Target, a NUDIX domain-containing protein: MNSRTIVSAIIEKDNKLLFGRKSPNIGPYPNTWHLLGGGMKKNETFESAVRREVKEEANIDVEIIEKVGVDEDDEPNKHGQLTHYIFHVYKVRYISGEIKPGDDITELKWIDKDKINELDLCRPSKKLFSD

Starting binder, a nanobody (VHH) of 114 residues: QVQLVESGGGLVQAGGSLRLSCAASGSMRFLLSRGWYRQAPGKQRELVAAIDRYGIINYADSVKGRFTLSRDNAKNTVYLQMNSLKPEDTAVYYCNVRKLLDYWGQGTQVTVSS

A model of the two together, with the target as the first chain:
Amino acid sequence: MNSRTIVSAIIEKDNKLLFGRKSPNIGPYPNTWHLLGGGMKKNETFESAVRREVKEEANIDVEIIEKVGVDEDDEPNKHGQLTHYIFHVYKVRYISGEIKPGDDITELKWIDKDKINELDLCRPSKKLFSD
Amino acid sequence: QVQLVESGGGLVQAGGSLRLSCAASGSMRFLLSRGWYRQAPGKQRELVAAIDRYGIINYADSVKGRFTLSRDNAKNTVYLQMNSLKPEDTAVYYCNVRKLLDYWGQGTQVTVSS
Repeated sequence: MNSRTIVSAIIEKDNKLLFGRKSPNIGPYPNTWHLLGGGMKKNETFESAVRREVKEEANIDVEIIEKVGVDEDDEPNKHGQLTHYIFHVYKVRYISGEIKPGDDITELKWIDKDKINELDLCRPSKKLFSD
Repeated sequence: QVQLVESGGGLVQAGGSLRLSCAASGSMRFLLSRGWYRQAPGKQRELVAAIDRYGIINYADSVKGRFTLSRDNAKNTVYLQMNSLKPEDTAVYYCNVRKLLDYWGQGTQVTVSS
């Protein structure tokens, strides 16, 4: 079984976190909200990948606060093949820029930290925020 | 979901000691740090002492040498031993657990009088 390493960004601005949503027909979790992030490029550090993915998807600059940890899950890829996903999760702080959906993202939203339980999160993000 | 239960506050004379306890329940997965903050009337909430996931303890300058943070992993509890208390230590003390989200206790009053 192949492994795929991705980064996920918990993006903070004041008491809010930034989430994105993709078009309904993209990926396995239509119409749900997710953390921004994505795959690594060759010879890229995790921190570089975090900053790049956030810039690509939301058009903002962030600084790394800390690495939160690593989560792992086995999920079907887009071809139905079971893939071992390794999520390197980072907490980052908003620095500058006006949010603008990019790449496959169609909507971005700043969500109060105390209202995240009300958000319809995709399964991987829901798992990260639950016990 | 993390629930925090604080205890050990109260009224004490200057120079005295108190020990605060904070028992946590719930998942400690992705724990980043845990410890104590305080807020005096008319002031901002400030860090008192926290231990990170690597075991590094950070103290506010105003309490170094007087306060000691410790933990009991079996009881999922952190303690703040407060010695040589001063009137300026009077505040509401809040237990804090930092994960993907931050969790706070309800606060316990510490009052230091002469």

Residues were numbered sequentially along each chain, without an antibody numbering scheme. The site on the target comprised strand residues, including I10, E66 to D71 and K91, helical residues, including K127 to S130, and the loop residues K113 and D131. All structures and binding outcomes were predicted from modelled complexes, and none was measured. Each variant was built from and compared with the incumbent, the best design up to that point.

## Variant 1: F30L and L100F

Following F30L and L100F, the binder was predicted to bind much more weakly. In CDR1, F30 had lain across target residues V68 to D71 and L128, while L100 in CDR3 had nestled against the target's I10, V68, L128 and F129. The variant could not be placed reliably. Both replacements kept nonpolar character, suggesting that shape mattered, although their effects were not separable here.

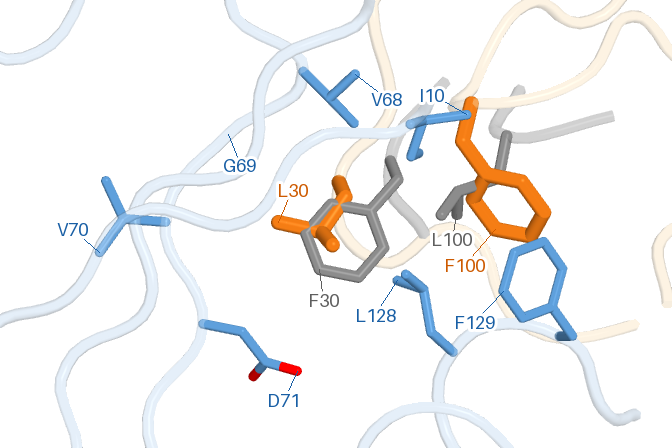
F30L and L100F near target residues I10, V68 to D71, L128 and F129, with old side chains gray, new ones orange and the target blue. Each close-up shows one of several predicted models, with close polar atoms joined by dashes; some don't hold up in repeat predictions, and the text doesn't count them.

## Variant 2: F30L

With F30L alone, the binder's predicted hold loosened greatly, and no dependable pose emerged. Leucine is smaller than phenylalanine and lacks its flat ring, so in this background it may have covered too little of the target surface between V68, D71 and L128.

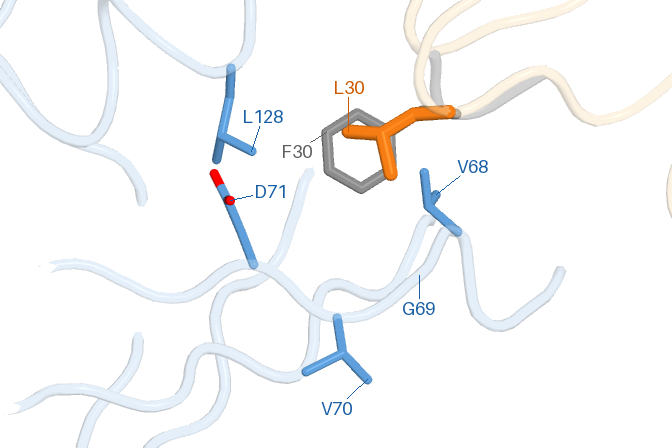
F30L beside target residues V68 to D71 and L128.

## Variant 3: R53N

Due to R53N, the modelled interaction was undermined. R53, in CDR2, had hydrogen-bonded to the target backbone at K67 and V68. Asparagine can also donate hydrogen bonds but was perhaps too short to reach that strand; its placement remained uncertain.

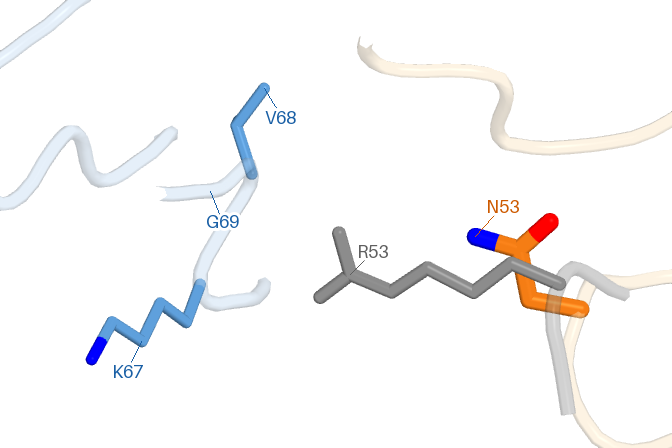
R53N beside target residues K67, V68 and G69.

## Variant 4: R29I and L32F

The predicted affinity of the R29I and L32F variant sank far below the incumbent's. In CDR1, R29 had formed a salt bridge with the target's D71, despite the like charge of K127 nearby, and L32 had rested on the target's E66 and V68. No convincing complex was obtained. Either the lost charge or the bulkier ring could have been responsible.

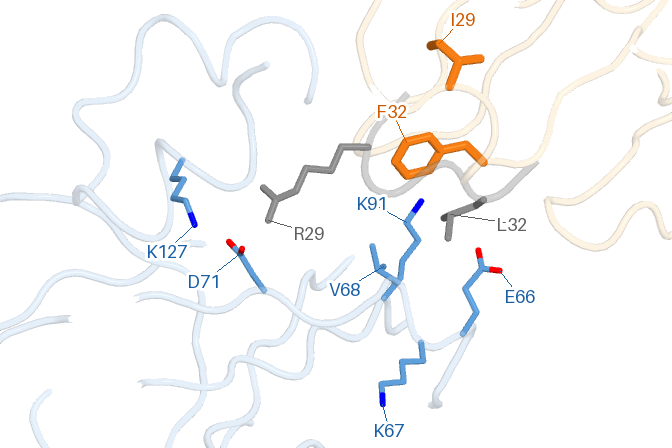
R29I and L32F, overlaid on the earlier pose, near target residues E66, V68, D71 and K127.

## Variant 5: S27D and L100I

Predicted binding after S27D and L100I was sharply reduced, leaving the pose unresolved. S27, in CDR1, had touched the target's D131, which an aspartate might repel. Isoleucine branches closer to the backbone than leucine and might have fitted differently against the target's I10, L128 and F129. Neither explanation was isolated.

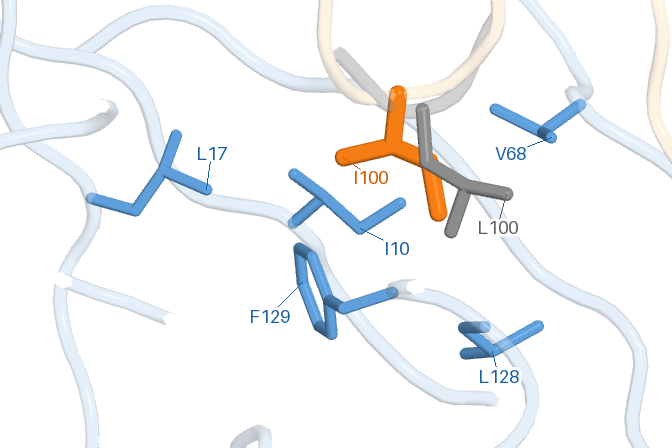
L100I among target residues I10, L17, V68, L128 and F129.

## Variant 6: S33D

Following S33D, the modelled complex was more stable. Neither serine nor aspartate at this CDR1 position touched the target consistently, so contacts did not explain the gain; an influence on loop shape or overall charge was conceivable. This variant became the incumbent, and S33D was carried forward.

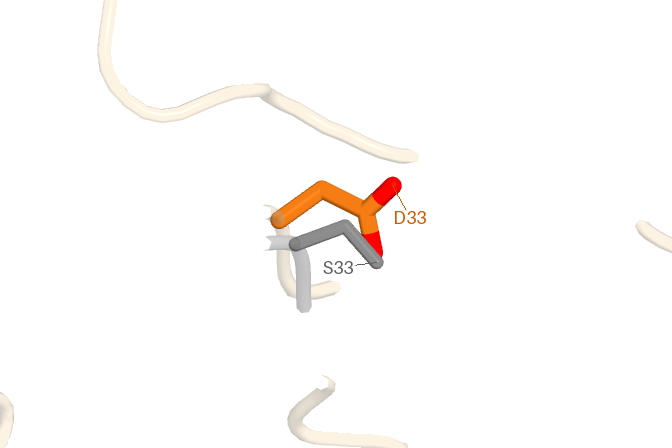
S33D, with no target residue close enough to be drawn.

## Variant 7: Y103W

Following Y103W, the binder was expected to bind about as strongly as before. Neither aromatic side chain made lasting contact with the target from this CDR3 position, so the larger ring apparently had little to add. The incumbent kept Y103.

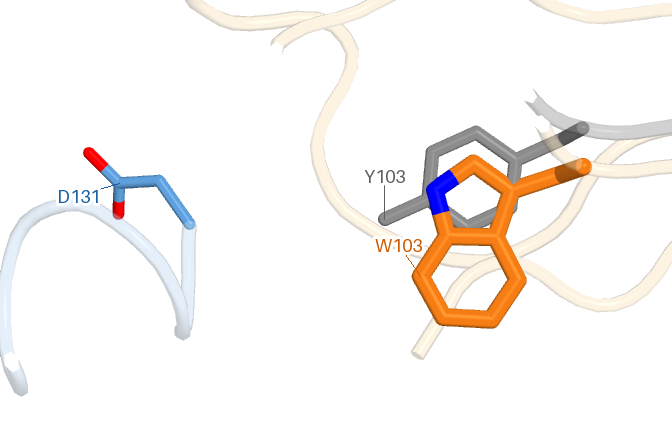
Y103W near target residue D131.

## Variant 8: K99E

With K99E, the predicted hold loosened greatly. In the incumbent, K99 of CDR3 had hydrogen-bonded through its backbone to the target's K91 and had made another hydrogen bond to the backbone of D131. Glutamate could not donate that second bond and may have been repelled by the acidic D131. The variant had no credible pose, and K99 stayed.

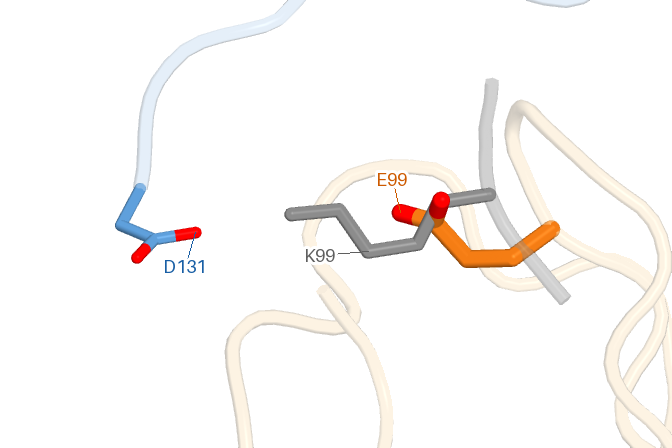
K99E near target residue D131.

## Variant 9: F30Y and Y103A

Due to F30Y and Y103A, the modelled interaction was severely undermined, and the binder's position became uncertain. Tyrosine added a hydroxyl to a ring that had lain against the target's V68 to D71 and L128, where there may have been no room for it. Y103 had lacked a persistent target contact but might have supported CDR3, so either replacement could have contributed.

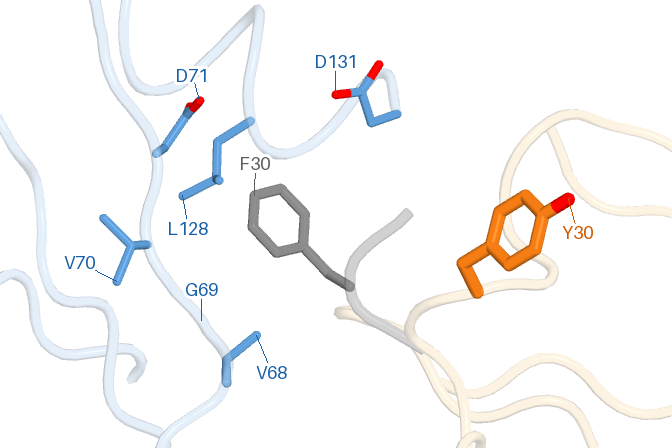
F30Y, overlaid on the earlier pose, near target residues V68 to D71, L128 and D131.

## Variant 10: F30L and L100T

The predicted affinity of the F30L and L100T variant rose above the incumbent's. L30 retained only the target's G69 from the broad F30 footprint. T100 gave up V68 but still met I10, L128 and F129, and added a hydrogen bond to the L128 backbone. Elsewhere, the binder's R29 shifted its packing from D131 to K127, while R53 and K99 lost their hydrogen bonds to the backbones of K67 and D131, respectively.

Threonine offers a methyl group for nonpolar neighbours and a hydroxyl for an exposed backbone, which plausibly suited this helical patch. However, L100T was never tested alone, and the poor prediction for F30L alone had come without S33D. The gain therefore belonged to the combination, and both replacements joined S33D in the new incumbent.

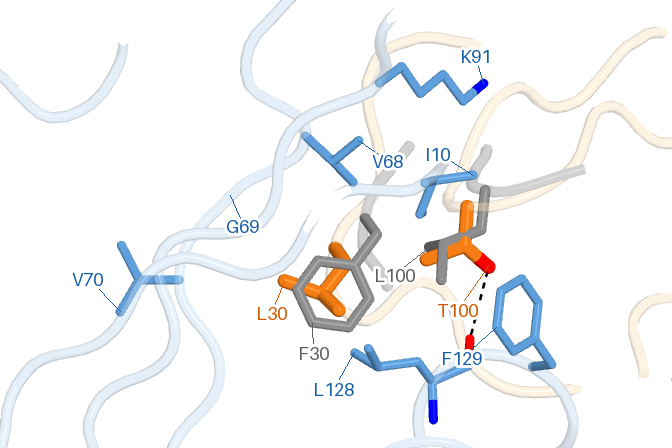
F30L and L100T among target residues I10, V68 to V70, K91, L128 and F129.

## Variant 11: L32Y and R98L

Predicted binding after L32Y and R98L was greatly reduced. R98, in CDR3, had formed a salt bridge with the target's E66, close to the like-charged K91, and L32 had leaned on E66 and V68. Leucine could not keep that bridge, and tyrosine may have crowded the strand. Without a trustworthy pose, neither could be singled out.

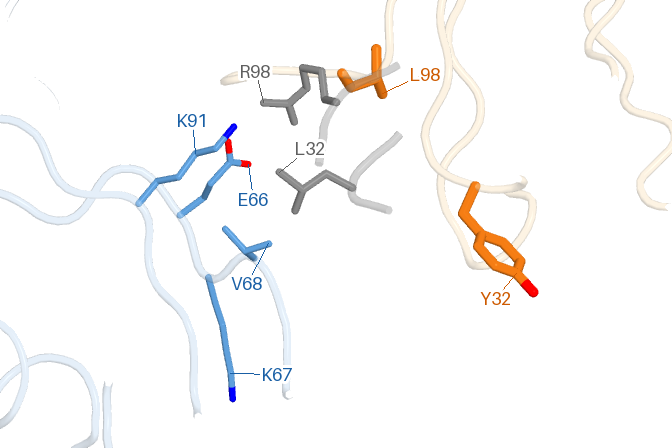
L32Y and R98L, overlaid on the earlier pose, near target residues E66 to V68 and K91.

## Variant 12: S27A and L101D

Following S27A and L101D, the modelled complex was far less stable and had no well-defined arrangement. Alanine removed the S27 hydroxyl beside the target's D131. L101, in CDR3, had lain against the target's K113 and F129; aspartate might pair with the lysine but would poorly match the aromatic ring. That mismatch was a plausible, unproven cause.

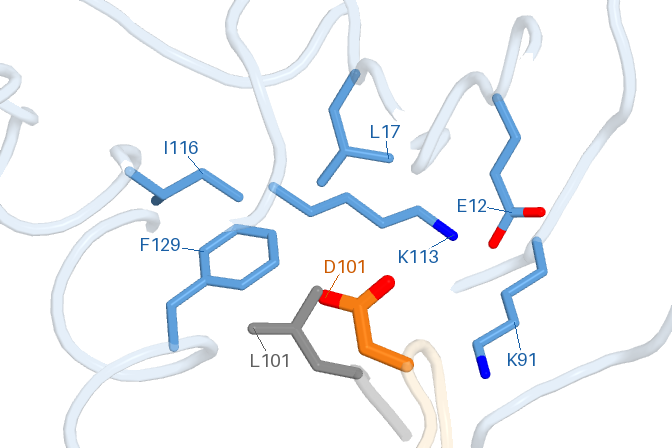
L101D, overlaid on the earlier pose, near target residues L17, K113, I116 and F129.

## Variant 13: R53H and Y103R

Following R53H and Y103R, the binder was predicted to bind much more weakly, in no clear orientation. R53 had hydrogen-bonded to the target's V68 backbone, whereas Y103 had only grazed F129. Histidine, like asparagine earlier, may have lacked the reach of arginine, although the added charge at 103 could also have mattered.

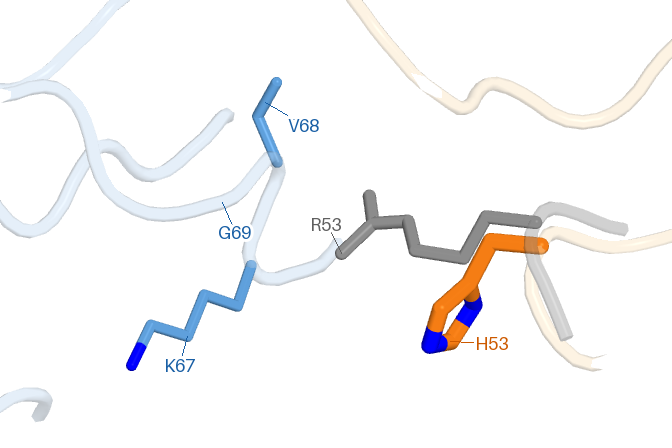
R53H, overlaid on the earlier pose, beside target residues K67 to G69.

## Variant 14: R29H and L101M

With R29H and L101M, the predicted hold loosened markedly, and the binder could not be reliably positioned. R29 had bridged the target's D71 and D131 while lying against K127. A shorter, mostly neutral histidine would struggle to engage both acids. Methionine, though nonpolar, may also have fitted the target's K113 and F129 less well than leucine.

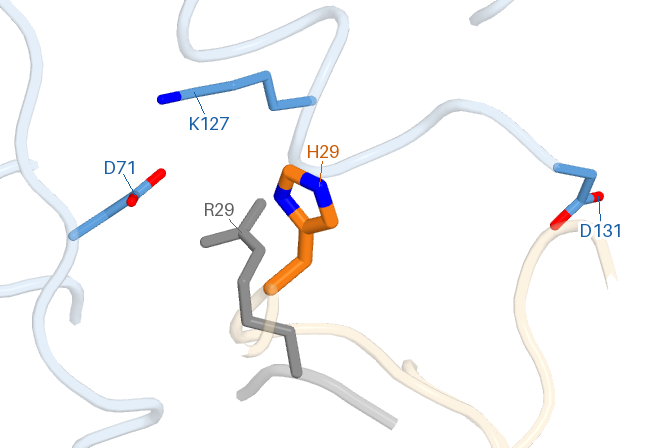
R29H near target residues D71, K127 and D131.

## Variant 15: L30N and T100V

Due to L30N and T100V, the modelled interaction was strongly undermined. N30 touched the target's V68 instead of G69. V100 kept I10, L128 and F129 and gained a backbone hydrogen bond to K91, but lost the bond to L128. The binder's R29, R53 and K99 regained the contacts lost in variant 10, evidently without compensating. Because valine resembles threonine without its hydroxyl, the result was consistent with that group being useful, although placing polar asparagine against V68 could equally have been costly.

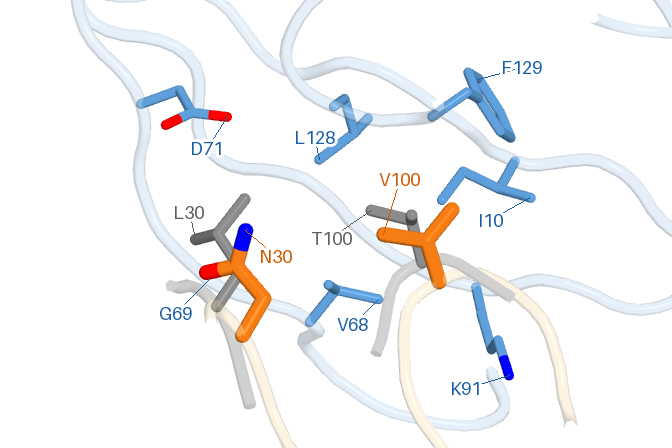
L30N and T100V among target residues I10, V68, G69, K91, L128 and F129.

## The final design

The best design was variant 10, carrying F30L, S33D and L100T: QVQLVESGGGLVQAGGSLRLSCAASGSMRLLLDRGWYRQAPGKQRELVAAIDRYGIINYADSVKGRFTLSRDNAKNTVYLQMNSLKPEDTAVYYCNVRKTLDYWGQGTQVTVSS

It was predicted to bind far better than the starting nanobody, with moderate confidence in the interface. Its contacts also included hydrogen bonds from the framework residue Q1 to the target's N117 and S130, and a salt bridge from D102 in CDR3 to the target's K91.

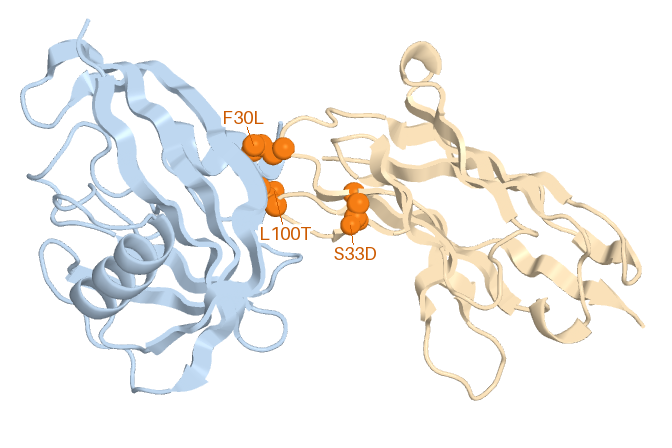
The final complex, with the target pale blue, the binder pale orange and side chains differing from the start as orange spheres.

## What the predictions favoured

The predictions favoured long, basic binder side chains around the target's acids and exposed backbone: R29 at D71 and D131, R98 at E66, R53 at the V68 backbone, and lysine at 99. Against the target's nonpolar surface, they favoured leucines at 32 and 101, and T100 packed against I10, L128 and F129 while bonding to the L128 backbone. Leucine at 30 was favoured only alongside T100 and D33, and D33 helped without a lasting target contact.

The clearest things to avoid were a charge reversal at 99, a short side chain at 53, and F30L in the starting background. Aromatics at 32, loss of arginine at 29 or 98, and acids at 27 or 101 also accompanied large predicted losses, but only in paired replacements, so their individual costs remained unknown.